A methionine at the very start of the chain marks one edge of this site on an N-acetyltransferase. A short strand follows it, and nearby loops and helices complete the surface offered to a 75-residue minibinder.

Target sequence: MRAFFLKTDRLGFSTWQTTDINLANSLWGEPAVTKFISANGLFSKEQVHDRLNKEIKSDQQYNVQYWPLFELKTNKHIGCCGLHPYDLDKKTYEIGFHLKSAYWGNGYATEAATAVIRYAFDQLKSKNLFAGHNPKNVASKNLLLKLGFKYSHDEFYEPTGLNHPSYFYK

Starting binder: MKLSPKLRDKVKEAVEVHRDFFKNNPHFKKAEIVVKVDGEFYDLTAFINPETGEVYAVEVENEDGETTIWKVSDQ

Backbone model:
């Protein structure tokens, strides 16, 4: 059973460990999950490993990551949701979420993101949140607008090679 | 409520198993763990020293909502 630093009604937030490679593979190795976050829509095993290490390093350096999410009733890993630094001089974090496709359609992304927004403002004293999505990702656009994010500009996102619509939440 | 020897041993085990989580994340100041002893679930809240990452106390809650605190120094 994992330790959780943040909980919602159905979800628990933990931290990535180097021993979580199987969880990372089940998430970022799923093509449906990576469709909109890389140039060819896929992550190799090496890219999954590098992504896990990136999240661990982010936690070590900045005390934030896209935290692994668990369904409390089943203790199953369902994806990740959390924060990366965007502009620390302006106390701005990027929010992001990736769910395994088996868990889509249950309101989990909204539930998780709502808790992370609250955590960012209450605990991290964030002034602003940033989010972006692949221009073809209509579901992420709709979710961000529902959460109260407002469109700002398009920003180049090197991993996809596309300009991603970008939003702020205050 | 009272901590039985079996429950106390399980609480100590949970703290040790999650030692790296606490050491790496003292900024959370506390974390929650669920354990099961003799078919019963207990909610543990581990309190983390923000300077050292060491757990210094655990609040244990049973299924009826009764709580007690185990201090790590108490052995």
């Amino acid at each position: 059973m994992r330790a959780f630093f943040l909980k919602t009604d159905r979800l628990g937030f933990s931290t990535w460990q180097t021993t979580d490679i199987n969880l990372a593979n089940s998430l970022w190795g799923e093509p449906a999950v990576t469709k909109f976050i890389s140039a060819n829509g896929l992550f190799s095993k090496e890219q999954v490993h590098d992504r896990l290490n990136k999240e661990i390093k982010s936690d070590q350096q900045y005390n934030v990551q896209y935290w692994p999410l668990f369904e409390l009733k089943t203790n199953k890993h369902i994806g990740c949701c959390g924060l990366h630094p965007y502009d620390l001089d302006k106390k701005t974090y990027e929010i992001g979420f990736h769910l395994k496709s088996a868990y889509w359609g249950n309101g989990y992304a909204t539930e998780a993101a709502t808790a992370v927004i609250r955590y960012a403002f209450d605990q991290l004293k964030s002034k602003n949140l940033f989010a972006g999505h692949n221009p073809k990702n209509v579901a992420s656009k709709n979710l961000l607008l529902k959460l109260g994010f407002k469109y700002s500009h398009d920003e180049f996102y090197e991993p996809t090679g596309l300009n991603h619509p970008s939003y702020f939440y205050k | 409520m009272k901590l039985s020897p079996k429950l106390r041993d399980k609480v100590k085990e949970a703290v040790e198993v999650h030692r790296d989580f606490f050491k790496n994340n003292p900024h959370f100041k506390k974390a929650e763990i669920v354990v099961k002893v003799d078919g019963e679930f207990y909610d543990l809240t581990a309190f983390i020293n923000p300077e050292t990452g060491e757990v210094y106390a655990v609040e244990v809650e049973n299924e009826d909502g009764e709580t007690t605190i185990w201090k790590v120094s108490d052995q």

Nothing here is tested in an assay: the structures and all effects on binding are a model's predictions. Each design is built on the best one so far, the template, which stays in place unless we say otherwise.

We begin with K10L, in the binder's first helix, where Lys10 has no lasting contact with the target. With K10L present, the binder's hold is predicted to loosen. The model cannot place this design reliably, and the contacts do not explain the loss.

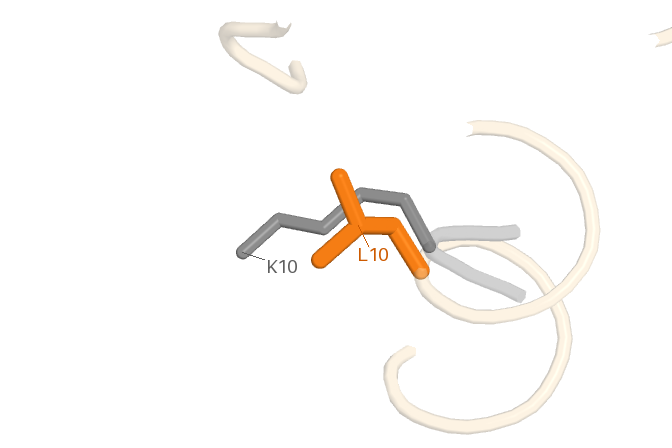
K10L overlaid on the template's pose, with the old side chain gray and the new one orange; target residues, blue in these close-ups, are too distant to appear. In every panel, a dashed line is a polar contact in that particular model; a bond that most other predictions lack is treated as absent in the text.

L3I changes a binder loop residue, Leu3, that also makes no steady contact. Here is what it does in the model: it lowers affinity. The pose becomes uncertain, and the interface offers no evident reason.

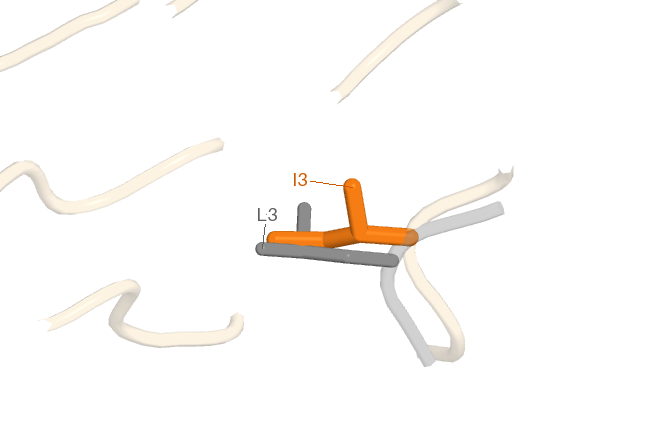
L3I, with no target residue near enough to draw.

F21Y+E32L alters two contact positions. The binder's helical Phe21 rests against target Ala3 and Thr15, while its strand residue Glu32 pairs backbones with target Phe4 and forms a salt bridge with Lys7. Relative to the template, this is predicted to be a far poorer binder. No dependable pose emerges, and either the added hydroxyl or the lost charge could be responsible.

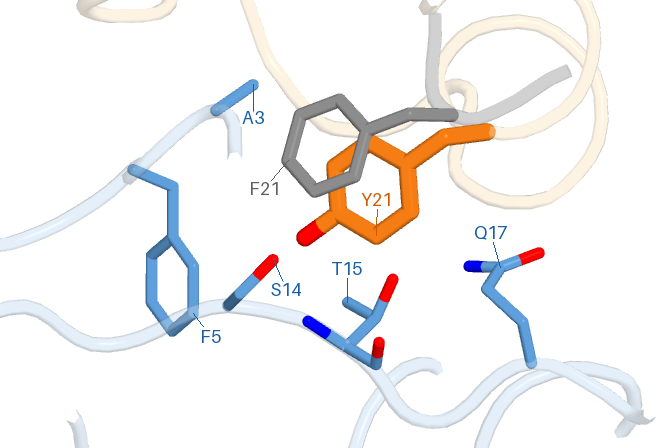
F21Y overlaid on the template's pose, near target Ala3, Phe5, Ser14, Thr15 and Gln17.

H27Y replaces a binder loop histidine that lies against target Asn63. Given this edit, the modelled grip weakens. The binder's placement is unreliable, so we can only guess that a bulkier, neutral ring fits this spot poorly.

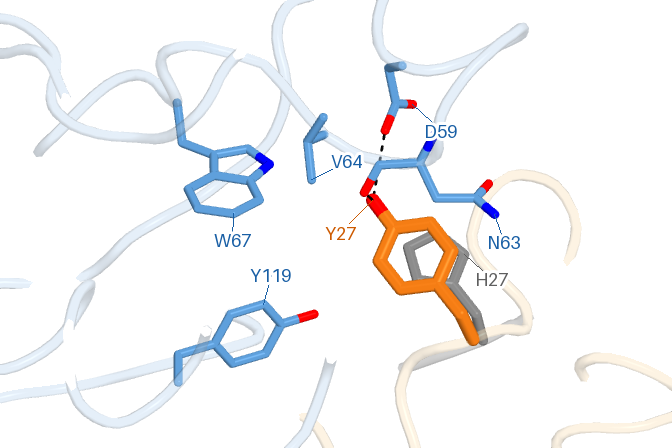
H27Y near target Asp59, Asn63, Val64, Trp67 and Tyr119.

Next door, F28A removes the binder ring that touches target Phe5 and Thr15. The computed effect is a large drop in affinity. The model finds no trustworthy arrangement, probably because a methyl group cannot cover the surface that the ring does.

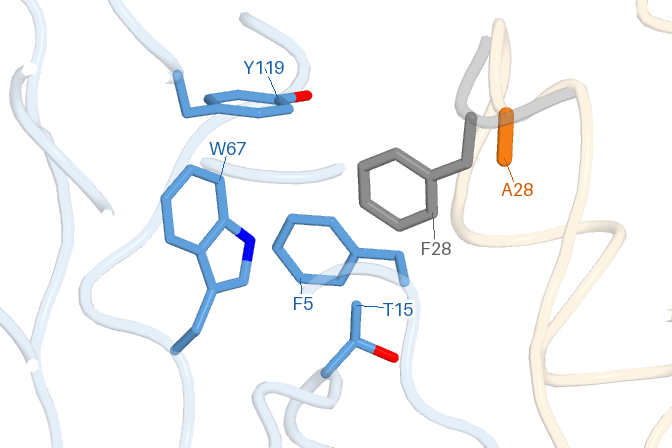
F28A overlaid on the template's pose, near target Phe5, Thr15, Trp67 and Tyr119.

E32F returns to the binder glutamate that pairs with target Phe4 and bridges to Lys7. Compared with the template, the result is expected to be a far better binder. Phe32 keeps the backbone hydrogen bond and lies along target Phe4, Phe5, Leu6 and Lys7. Covering this largely nonpolar strand seems to be worth more than the salt bridge. This design becomes the template.

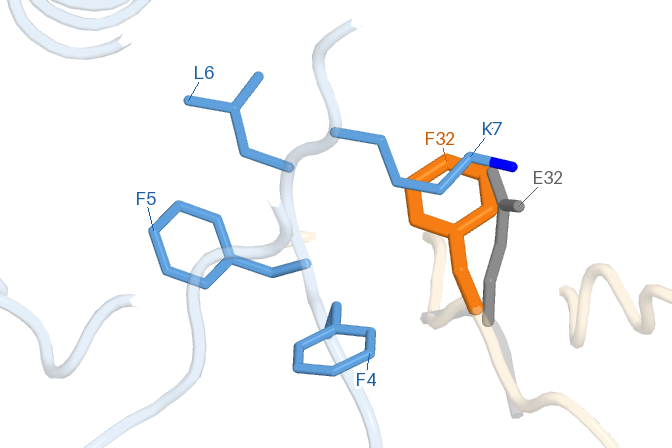
E32F beside target Phe4, Phe5, Leu6 and Lys7.

H18K+F32Q replaces that new ring along with the binder's helical His18, which hydrogen bonds to the backbone of target Met1 and touches Arg2 and Ala3. With both edits present, the predicted hold loosens greatly. The pose is unresolved. Losing the ring is a plausible cause, though a lysine near target Arg2 might also be unfavorable.

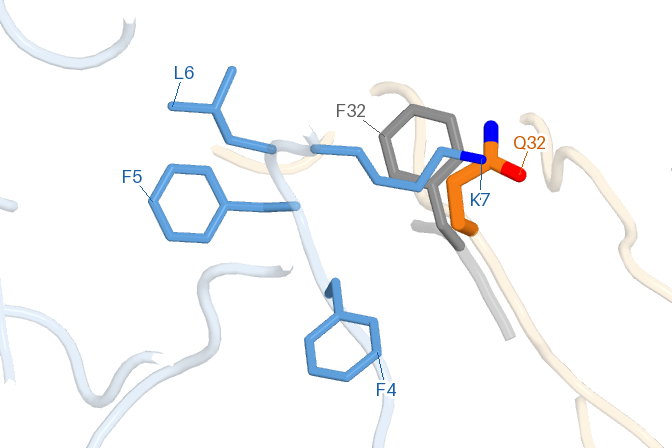
F32Q overlaid on the template's pose, beside target Phe4, Phe5, Leu6 and Lys7.

F32L alone exchanges the ring lying along target Phe4 to Lys7 for a branched hydrocarbon. What it does, by prediction, is lower affinity sharply. Again the model cannot settle on a pose. Being hydrophobic is apparently not enough here, and the broad, flat face of phenylalanine may be what counts.

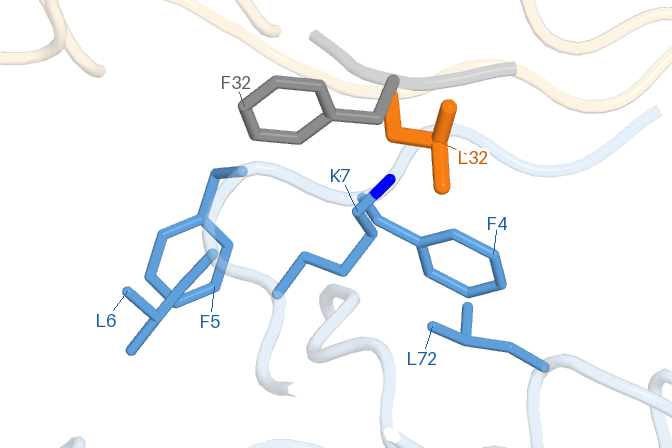
F32L near target Phe4, Phe5, Leu6, Lys7 and Leu72.

F28S+I33M changes the binder ring on target Phe5 and Thr15, and the binder strand residue on target Ala3. Against the template, the pair makes a poorer binder in the model. Met33 still meets Ala3, but Ser28 only grazes Phe5. Binder Phe21 and His27 now reach Phe5, perhaps partly filling the gap. The missing ring is the likelier cause, given F28A.

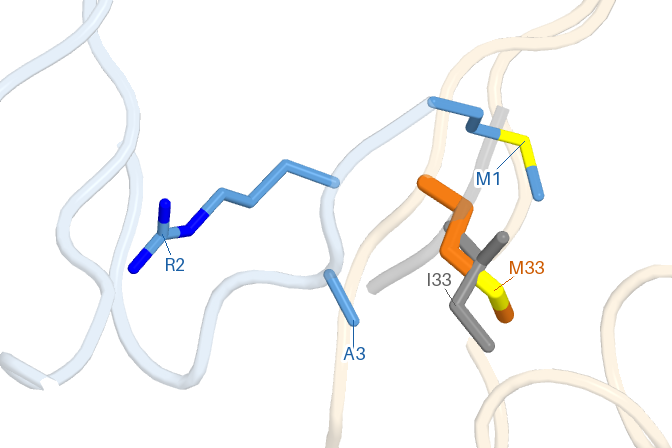
I33M near target Met1, Arg2 and Ala3.

H18N+F41Q replaces the binder histidine bonded to target Met1, plus Phe41, a second-strand residue with no steady target contact. Provided both are present, the hold is expected to tighten. Asn18 hydrogen bonds to the backbone of both Met1 and Ala3, while Gln41 stays out of contact. Binder Lys10 and Glu13 also reach Met1, and Phe21 reaches target Ser14. A compact amide, able to donate and accept hydrogen bonds, plausibly suits exposed backbone, but neither edit is tested alone. Both pass into the new template.

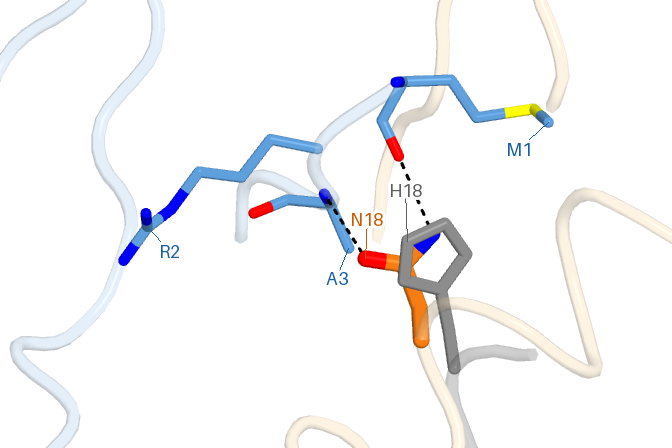
H18N beside target Met1, Arg2 and Ala3.

A14Y enlarges a binder helix alanine that touches target Met1. The modelled consequence is lower affinity. Tyr14 reaches both Met1 and Ala3, but binder Val35 loses Met1. The large ring may disturb how the methionine sits between the binder's helix and strand.

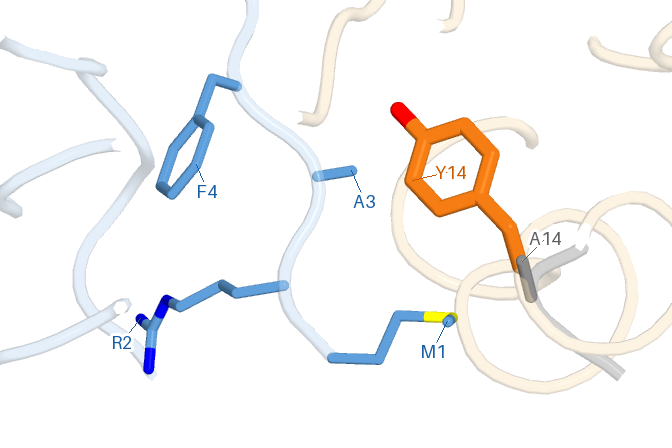
A14Y near target Met1, Arg2, Ala3 and Phe4.

I33W enlarges the binder's Ile33, which in this template touches target Met1 and Ala3. Relative to the template, it gives a poorer predicted binder. Trp33 keeps those partners and binder Val34 gains target Leu72, but Phe21 loses target Ser14. The extra bulk may shift the binder without adding useful contact of its own.

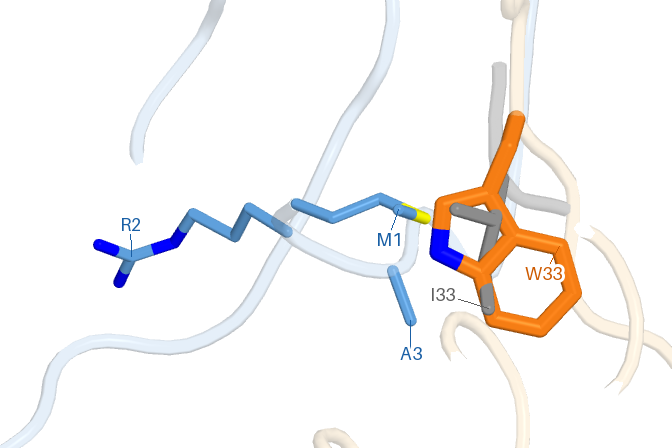
I33W near target Met1, Arg2 and Ala3.

A14I+F28A enlarges the binder alanine on target Met1 and trims the ring on target Phe5 and Thr15. With this pair, the computed hold is much looser. Ile14 has no stable contact, binder Glu13 loses Met1, and Ala28 only brushes Phe5. Binder Phe21 and Asn25 gain Phe5, evidently without compensating. F28A alone gives a large predicted loss earlier, so the share due to A14I is unclear.

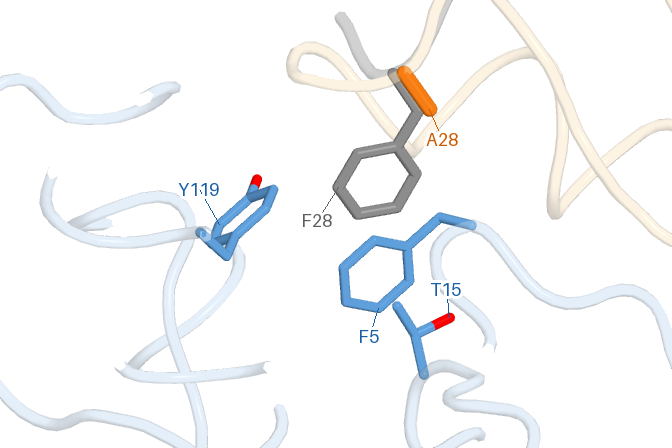
F28A near target Phe5, Thr15 and Tyr119.

H27R revisits the binder histidine resting on target Asn63. Here is its predicted effect: affinity rises. Arg27 keeps Asn63 and adds a salt bridge to Asp59 on a target helix. A long, positive side chain probably supplies the reach and charge that histidine and tyrosine lack. We carry this design forward as the template.

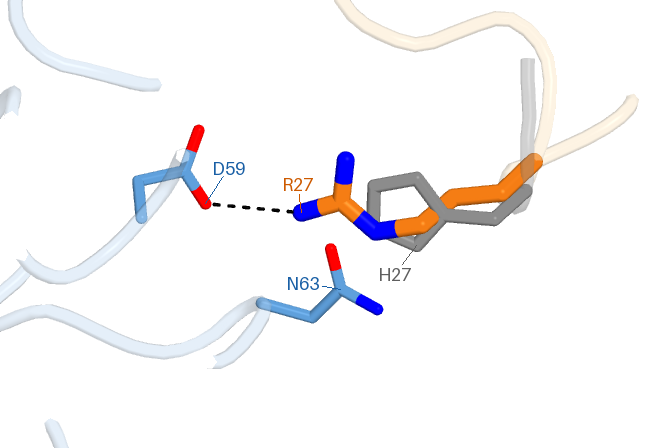
H27R beside target Asp59 and Asn63.

D20E+A31G changes the binder's helical Asp20, which has no steady contact, and its strand residue Ala31, which skims target Ala3 and Phe4. The model rates this a roughly equivalent binder to the template. Glu20 just reaches target Gln17, and Gly31 skims only Phe4. Such marginal contacts probably contribute little, and the template stays.

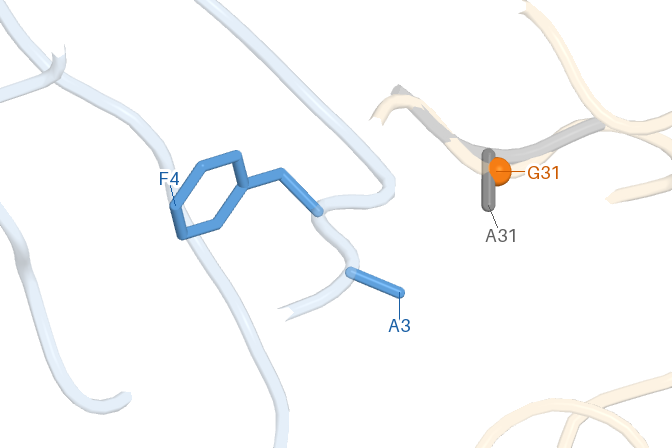
A31G near target Ala3 and Phe4.

F21L replaces the binder ring that now touches target Ala3, Ser14 and Thr15. With F21L in place, the predicted hold is about unchanged. Leu21 meets Ala3 and Gln17, while binder Asn25 settles against Thr15, and Arg27 touches target Phe5 and hydrogen bonds to Asn63. These adjustments may make up for the smaller side chain. The template keeps Phe21.

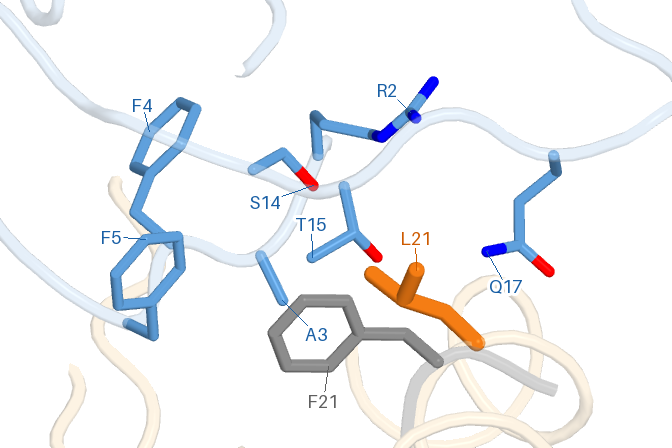
F21L near target Ala3, Phe5, Ser14, Thr15 and Gln17.

F28Q puts an amide in place of the binder ring on target Phe5 and Thr15. In the model, this lowers affinity. Gln28 retains only Phe5, and although binder Phe21 gains target Phe4 and Phe5, Asn25 loses its hydrogen bond to Thr15 and Arg27 its bridge to Asp59. The ring therefore seems both to cover the target and to position its own loop.

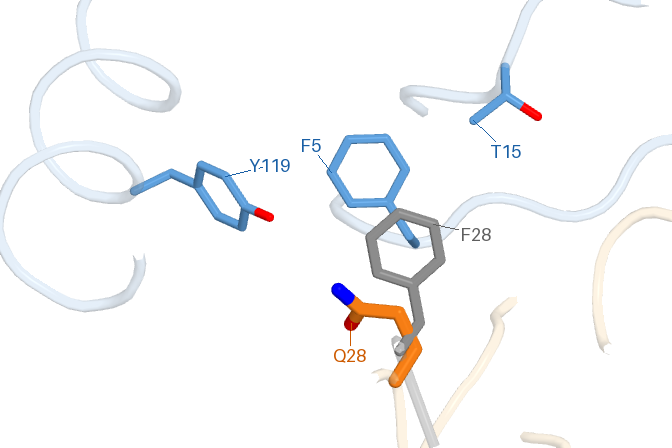
F28Q near target Phe5, Thr15 and Tyr119.

The best design overall carries H18N+H27R+E32F+F41Q. It is predicted to bind far better than the start, and the model is confident about its interface.

Final binder: MKLSPKLRDKVKEAVEVNRDFFKNNPRFKKAFIVVKVDGEQYDLTAFINPETGEVYAVEVENEDGETTIWKVSDQ

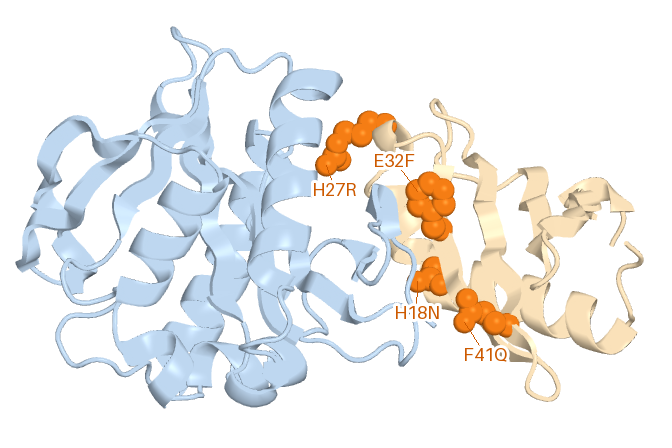
The final complex, with the target pale blue, the binder pale orange and the side chains that differ from the start as orange spheres.

What does this target want? Above all, the predictions favor phenylalanine at two binder positions: 32, along the target strand from Phe4 to Lys7 with its backbone paired to Phe4, and 28, over target Phe5 and Thr15. Every alternative tried at either position belongs to a design with weaker predicted binding, so avoid small or polar residues there, and even leucine at 32.

Around these rings, the predictions favor arginine over histidine or tyrosine at binder position 27, facing target Asp59. Asparagine at 18 suits the backbone of target Met1 and Ala3, although its benefit is not separated from that of Gln41. Binder position 21 accepts phenylalanine or leucine. Near target Met1, the model prefers the binder's modest Ala14 and Ile33 to large aromatic replacements. It also favors keeping binder Leu3 and Lys10, a reminder that a residue can matter even when it shows no steady contact.